# A nanobody against a RelE/ParE family toxin

The binder covers a surface of strand and helices on its target, a type II toxin-antitoxin system RelE/ParE family toxin from the Patescibacteria group. Hydrophobic side chains lie there among charged ones, many of them lysines. All structures and effects described here come from computational predictions of the interface, not from measurement.

Target sequence: MVYKFVLTKQAATDLRSLEKETVKRILKKLIWFEKQSEPLHYAKRLREPAAGDVRFRIGDYRAIALINHKQKRIEIVQIGHRREIYL

Starting nanobody: QVQLVESGGGLVQTGGSLRLSCAASGRTSSITGMGWFRQAPGKEREFVSSIVPSVGYTFYANSVKGRFTISRDNAKNTVYLQMNSLKAEDTAVYYCAAALSLGGAFDSAEDYDYWGQGTQVTVSS

Co-folded model of the target and the binder:
């Protein structure tokens, strides 16, 4: 409703490299965030320069997103393990 | 801007199998999720199965889990629903749907943006 989550090509590639049960958990959590009244409450802002505007925490994984305020979209641009995500 | 065309419906005996196809055309690169829903006479449209095409991850309603399999041919922008061990309660019009957002890729019909015309599946004894 307020913000819709979409996957970029890179985020989809990242997910395809993970074990299926891990992908299941990440996708279910991203959908859970999307359905909240204020999804960005669950995000941490990233400092410039960065791969995105915010990050979401999903267990040991992070989803990096760009926020398109005009179109009300949260674009997931990268998904990775917390030890492999620098920003 | 997305068109969906279902095919493969028909009449089949209890215990039989059918394979449904849904071909997507138009701006298919914007599709985040695809799914199958069904509607029997006098009932609400219900979720059957969905897939996140870019990842290949699938979801199923409990009533079809183990009997139905959703799959995708990325080169043809087509999803399939293989329906095995069919029962009389599977009789319905089956609809293909496409969603432009991740949350609309699963079990809620109102989150899907485009719908096909439907294909009839009739399971008889």
């Amino acid at each position: 409703m307020v913000y819709k989550f979409v996957l970029t090509k890179q985020a989809a590639t990242d997910l395809r490299s993970l074990e299926k049960e891990t992908v299941k958990r990440i996708l279910k959590k991203l959908i859970w965030f999307e359905k909240q009244s204020e999804p960005l409450h669950y995000a941490k802002r990233l400092r410039e320069p960065a791969a995105g505007d915010v990050r979401f925490r999903i267990g040991d994984y992070r989803a990096i997103a760009l926020i398109n305020h005009k179109q009300k979209r949260i674009e997931i641009v990268q998904i990775g393990h917390r030890r492999e995500i620098y920003l | 801007q997305v068109q969906l065309v279902e095919s493969g419906g028909g009449l089949v005996q209890t215990g039989g199998s059918l394979r449904l196809s849904c071909a997507a055309s138009g701006r298919t690169s914007s599709i985040t999720g695809m799914g199958w829903f069904r509607q029997a006479p006098g009932k609400e449209r219900e979720f059957v199965s969905s897939i996140v095409p870019s990842v290949g991850y699938t979801f199923y309603a409990n009533s079809v889990k183990g009997r139905f399999t959703i799959s995708r041919d990325n080169a043809k922008n087509t999803v399939y629903l293989q329906m095995n061990s069919l029962k009389a309660e599977d009789t319905a019009v089956y609809y293909c749907a496409a969603a432009l957002s991740l949350g609309g890729a699963f079990d809620s019909a109102e989150d899907y943006d485009y719908w096909g015309q439907g294909t009839q599946v009739t399971v008889s004894s």

Numbering runs sequentially along each chain rather than following an antibody scheme. Every mutation is in the binder, and each mutant is compared with the baseline, the best design so far.

## CDR2 and CDR3 across the helices and strand

Problem: Binder Tyr57, in CDR2, rests against target Lys24 and Leu27, while Gly103, in CDR3, hydrogen-bonds through its backbone to target Glu34. What follows from Tyr57 to Gln with Gly103 to Lys?

Solution: The pair is predicted to be very damaging, and the mutant cannot be placed reliably. Losing the aromatic ring may matter, but this mutant cannot separate the two mutations.

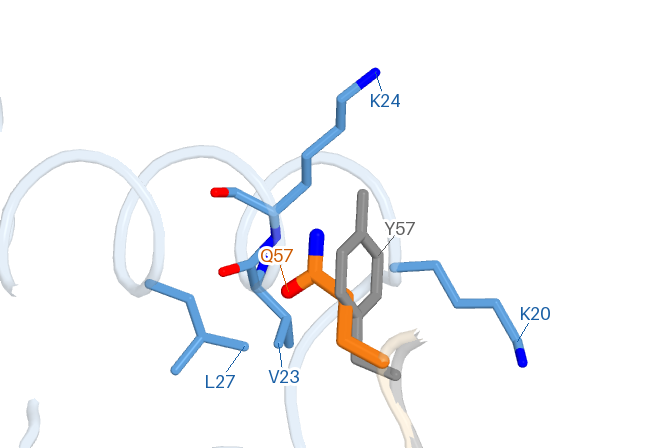
Tyr57 to Gln, overlaid on the baseline pose near target Lys24 and Leu27, with the old side chain gray, the new one orange and target residues blue. Dashes in these pictures mark polar contacts in a single prediction; the text follows the consensus of the predictions, so the two can differ.

Problem: Leu100, in CDR3, only grazes target Val6. How does Leu100 to Val fare?

Solution: It is expected to hurt, and the binding mode becomes uncertain. So slight a contact does not explain the loss.

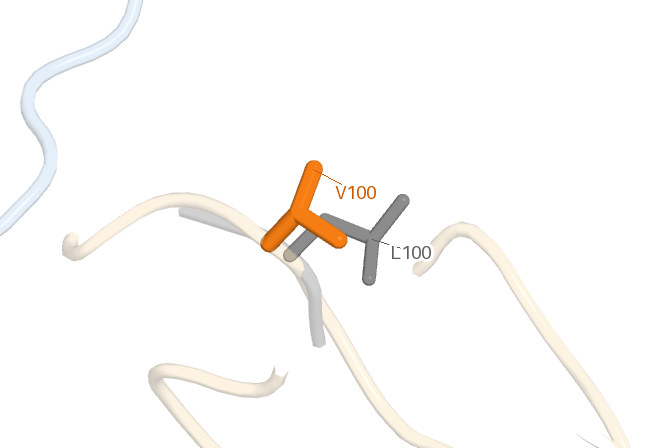
Leu100 to Val, with no target residue close enough to draw.

Problem: Phe59, in CDR2, lies against target Lys28. What does Phe59 to Asn do?

Solution: The mutation is computed to be highly unfavorable, leaving no dependable pose. A ring can cover the hydrocarbon stem of a lysine, which small, polar asparagine probably cannot.

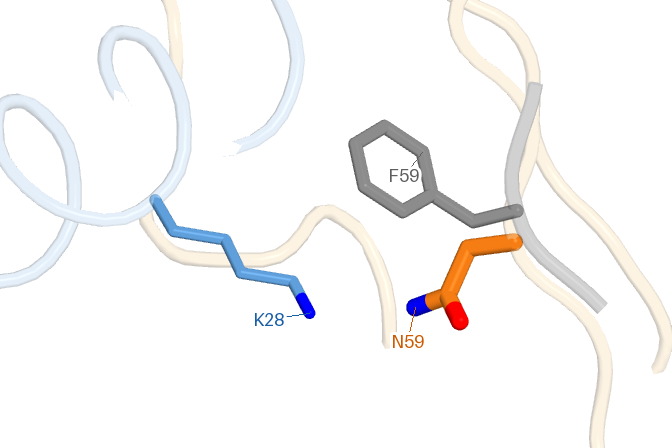
Phe59 to Asn beside target Lys28.

Problem: In CDR3, Gly103 bonds to target Glu34 and Asp111 forms a salt bridge with target Lys35. What about Gly103 to Asn with Asp111 to Leu?

Solution: Together they are predicted to be very harmful, with no clear placement on the target. Leucine cannot form the salt bridge, a plausible cost, though the asparagine may contribute.

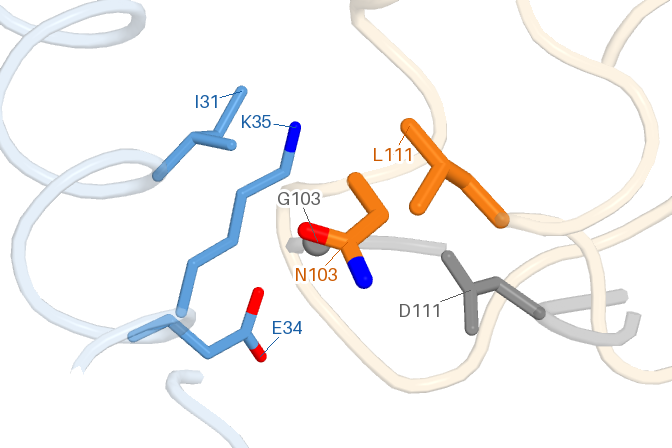
Gly103 to Asn and Asp111 to Leu near target Ile31, Glu34 and Lys35.

Problem: Leu102, in CDR3, makes a backbone-to-backbone hydrogen bond with target Phe5 and nestles against target Phe5, Leu7 and Leu30. What is the effect of Leu102 to Phe?

Solution: This is expected to hurt badly, and no convincing complex emerges. Both residues are hydrophobic, so shape is the likely issue: a rigid, larger ring may not fit where leucine does.

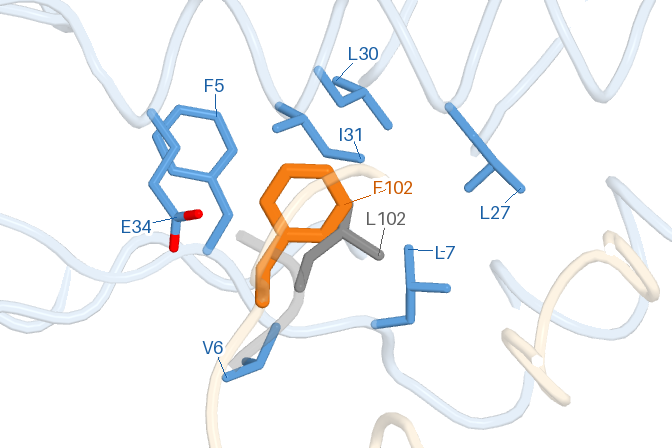
Leu102 to Phe, overlaid on the baseline pose among target Phe5, Leu7 and Leu30.

Problem: Ser101, in CDR3, sits against target Lys4, and Gly103 bonds to target Glu34. How do Ser101 to Glu and Gly103 to Asn fare together?

Solution: The mutant is computed to be unfavorable, and its pose is uncertain. Glutamate might pair with target Lys4, but it could also be crowded or repelled by target Glu34. Neither mutation is isolated.

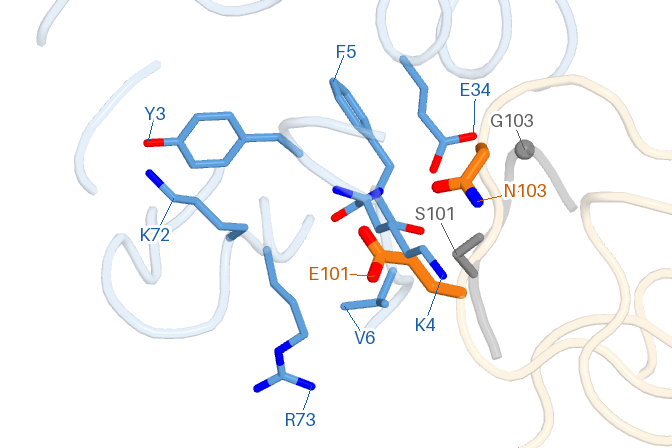
Ser101 to Glu and Gly103 to Asn, overlaid on the baseline pose near target Lys4 and Glu34.

Problem: In CDR2, the backbone of Ser54 hydrogen-bonds to target Arg16, and Val55 contacts target Ala12 and Leu15. What comes of Ser54 to Gln with Val55 to Gln?

Solution: The prediction is that they are severely damaging, with no settled binding mode. Two long polar side chains may suit this hydrophobic patch poorly, although either could be responsible.

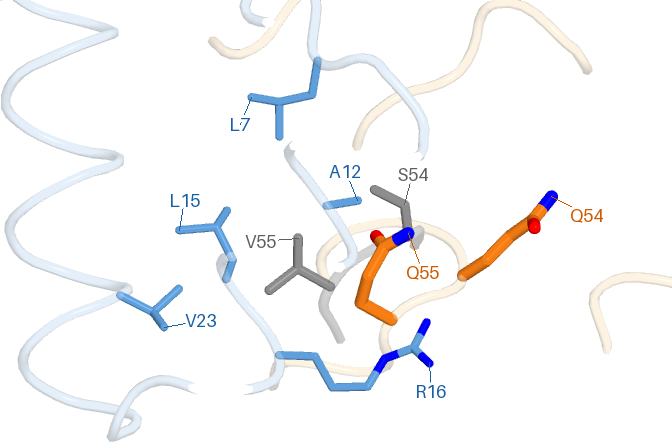
Ser54 to Gln and Val55 to Gln near target Ala12, Leu15 and Arg16.

Problem: Ser101 touches target Lys4. What does Ser101 to Asn do alone?

Solution: It is predicted to be harmful, and the pose again becomes unreliable. Both asparagine and glutamate are larger than serine, so room beside the target strand may be limited.

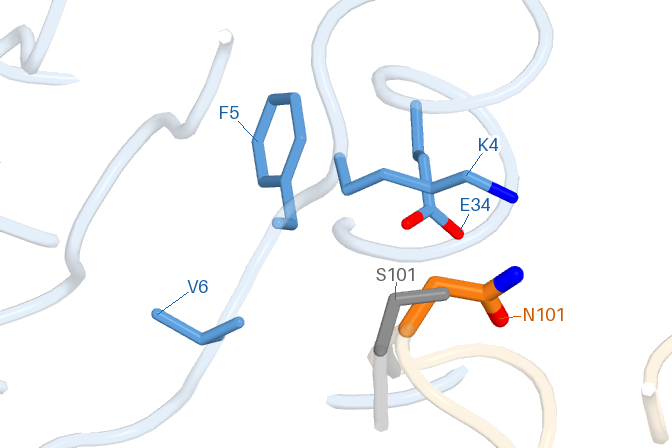
Ser101 to Asn near target Lys4, Phe5 and Glu34.

## CDR1 and CDR3 along the strand

Problem: Thr32, in CDR1, has no consistent target contact, and Leu100 brushes target Val6. What happens with Thr32 to Gln and Leu100 to Val?

Solution: This pair is expected to help greatly, and it becomes the baseline. Gln32 lies against target Val6 and hydrogen-bonds to the backbone of target Leu7, while Val100 lightly touches target Lys4 and Val6. Since Leu100 to Val alone is unfavorable, the gain probably comes from glutamine reaching the strand, though the two may cooperate.

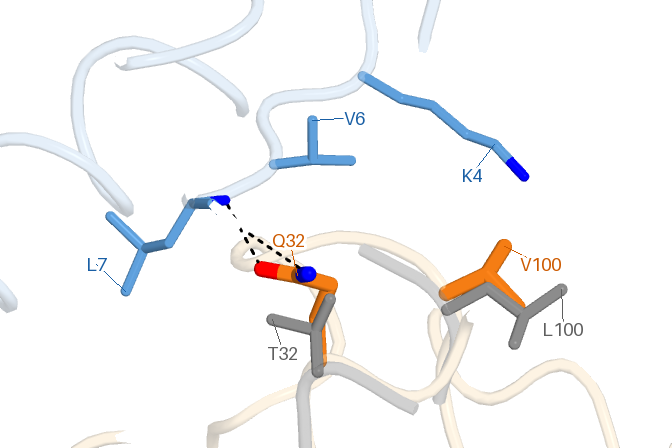
Thr32 to Gln and Leu100 to Val beside target Lys4, Val6 and Leu7.

Problem: Gln32 now contacts target Val6 and the backbone of target Leu7, whereas Ala109, in CDR3, has no lasting contact. What about Gln32 to Val with Ala109 to Pro?

Solution: The combination is computed to be strongly unfavorable and yields no trustworthy pose. Valine cannot make glutamine's side-chain hydrogen bond, and proline may distort CDR3, so either could account for it.

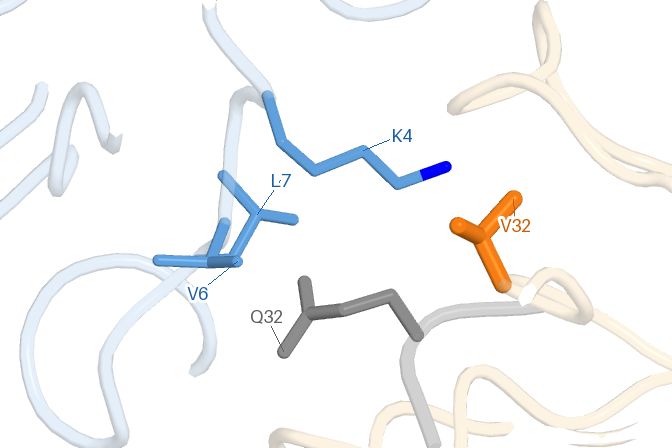
Gln32 to Val beside target Lys4, Val6 and Leu7.

## CDR2 near Ala12 of the target

Problem: Ser54 bonds through its backbone to target Arg16, and Ala105, in CDR3, makes no regular contact. How do Ser54 to Leu and Ala105 to Ser fare?

Solution: They are predicted to be advantageous, and both enter the baseline. Leu54 keeps the backbone bond and adds contact with target Leu7 and Ala12. Ser105 just reaches target Ile31, and binder Phe106 now rests on target Lys28. Added hydrophobic burial is a plausible reason, but neither mutation is tested alone.

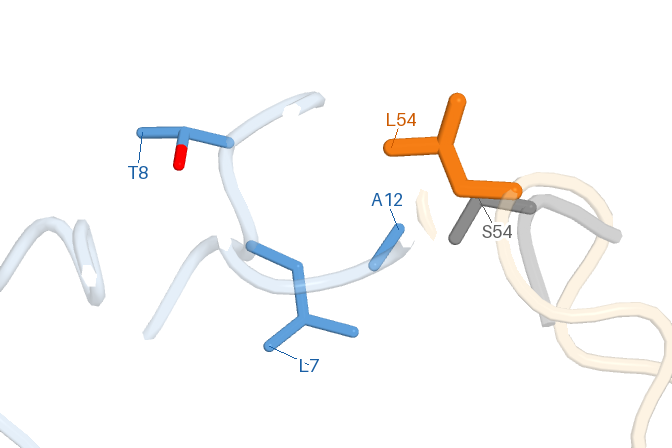
Ser54 to Leu beside target Leu7, Thr8 and Ala12.

Problem: Val55 fits against target Ala12 and Leu15. What results from Val55 to Ala?

Solution: The mutation is expected to hurt substantially. Ala55 only skims target Ala12, Leu15 and Arg16. Binder Tyr57 leaves target Lys24 and instead contacts target Leu15, hydrogen-bonding to its backbone, while binder Phe59 picks up target Lys24. This rearrangement apparently cannot make up for the hydrophobic bulk of valine.

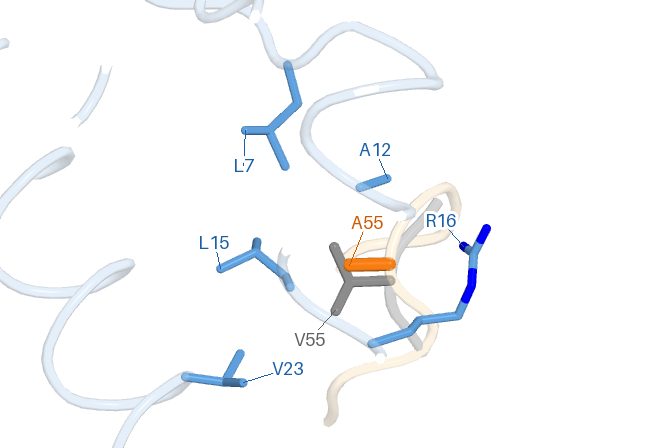
Val55 to Ala near target Ala12, Leu15 and Arg16.

## CDR3 and CDR2 on the helices

Problem: Gly103 bonds to target Glu34, and Phe106 leans on target Lys28. What follows from Gly103 to Leu with Phe106 to Tyr?

Solution: A very harmful effect is predicted. Leu103 loses the hydrogen bond and makes only glancing contact with target Ile31, and Tyr106 has no persistent contact. The loop may be displaced, by either mutation or both.

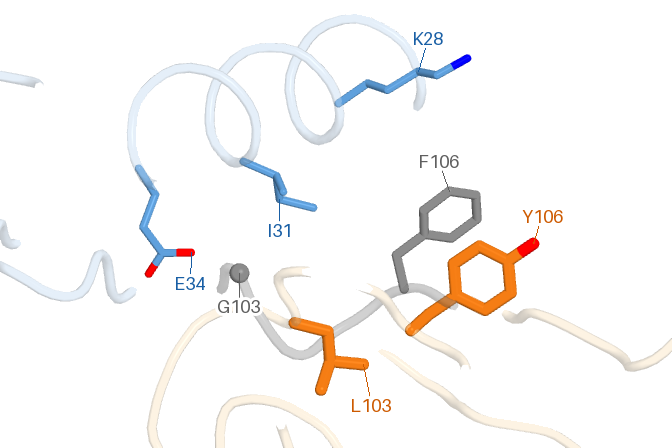
Gly103 to Leu and Phe106 to Tyr near target Lys28, Ile31 and Glu34.

Problem: Gly103 still offers only its backbone bond to target Glu34. What does Gly103 to Lys do alone?

Solution: It is predicted to be helpful and joins the baseline. Lys103 retains the bond and lies along target Glu34 and Lys35, and binder Leu102 gains its own backbone bond to target Glu34. A flexible, positive side chain probably suits this exposed spot beside an acid. The result suggests that Tyr57 to Gln drives the first mutant's loss, though the baseline has since changed.

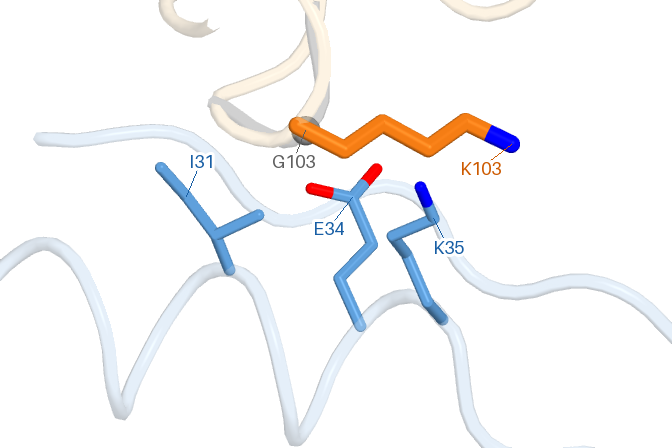
Gly103 to Lys beside target Ile31, Glu34 and Lys35.

Problem: Val55 contacts target Ala12 and Leu15, and Ser105 brushes target Ile31. What about Val55 to Ser with Ser105 to Asn?

Solution: These are computed to be highly unfavorable, with no credible pose. The result fits a need for hydrophobic bulk at position 55, as with alanine and glutamine, but Asn105 may share the blame.

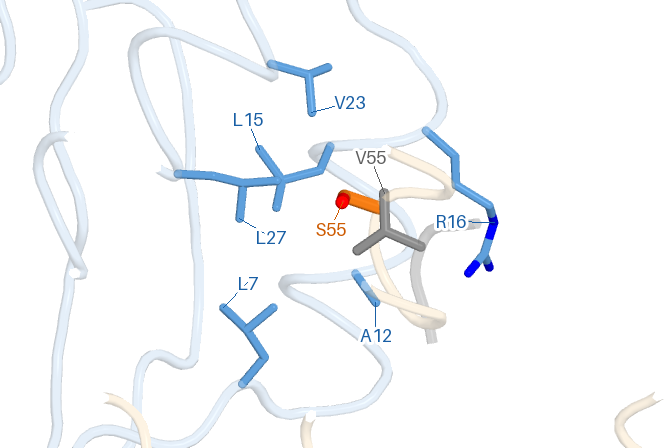
Val55 to Ser, overlaid on the baseline pose near target Ala12, Leu15 and Arg16.

Problem: Leu54 touches target Leu7 and Ala12 and bonds to target Arg16, while Asp111 pairs with target Lys35. How do Leu54 to Glu and Asp111 to Trp fare?

Solution: They are predicted to be very damaging. Glu54 keeps only the backbone bond, and Trp111 finds no stable contact. Binder Lys103 also loses target Lys35, and binder Phe106 loses target Lys28. Giving up both hydrophobic contact and a salt bridge likely explains the drop, in unknown shares.

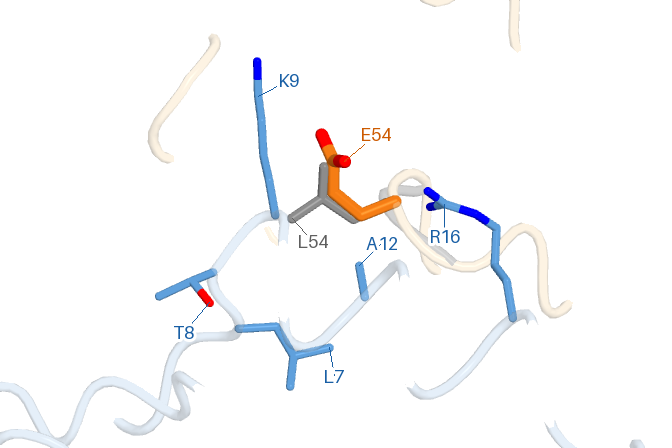
Leu54 to Glu near target Leu7, Ala12 and Arg16.

## The whole interface

The best design carries Thr32 to Gln, Ser54 to Leu, Leu100 to Val, Gly103 to Lys and Ala105 to Ser. It is computed to be far more favorable than the start, with a confidently predicted interface.

Final nanobody: QVQLVESGGGLVQTGGSLRLSCAASGRTSSIQGMGWFRQAPGKEREFVSSIVPLVGYTFYANSVKGRFTISRDNAKNTVYLQMNSLKAEDTAVYYCAAAVSLKGSFDSAEDYDYWGQGTQVTVSS

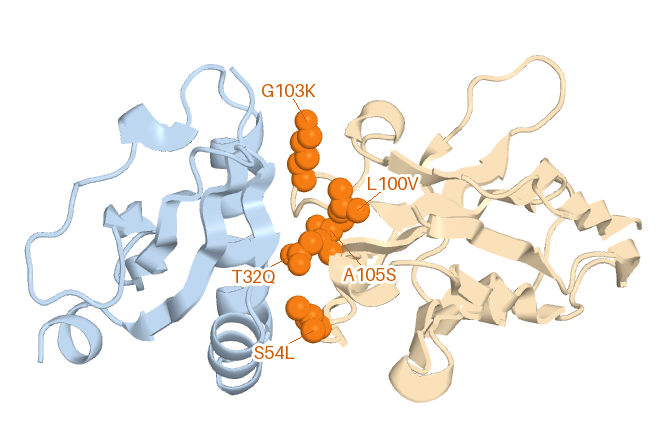
The final complex, with the target pale blue, the binder pale orange and side chains that differ from the start as orange spheres.

Along the target strand, the predictions favor a binder that hydrogen-bonds to the backbone, through Gln32 to target Leu7 and through Leu102 to target Phe5. Position 102 prefers leucine to phenylalanine, and position 101 prefers small serine, which in the final model also bonds to target Glu34.

Around target Leu7, Ala12 and Leu15, they favor aliphatic side chains, Leu54 and Val55. Along target Lys20 to Lys28, they favor the aromatic rings of binder Tyr57, Phe59 and Phe106. At target Glu34 and Lys35, they favor charged partners, binder Lys103 and Asp111. The evidence for positions 32, 54, 57, 106 and 111 comes only from paired mutations.

The predictions argue against shrinking Val55, putting polar side chains in place of the hydrophobic CDR2 contacts, enlarging Ser101 or Leu102, and giving up the salt bridge to target Lys35.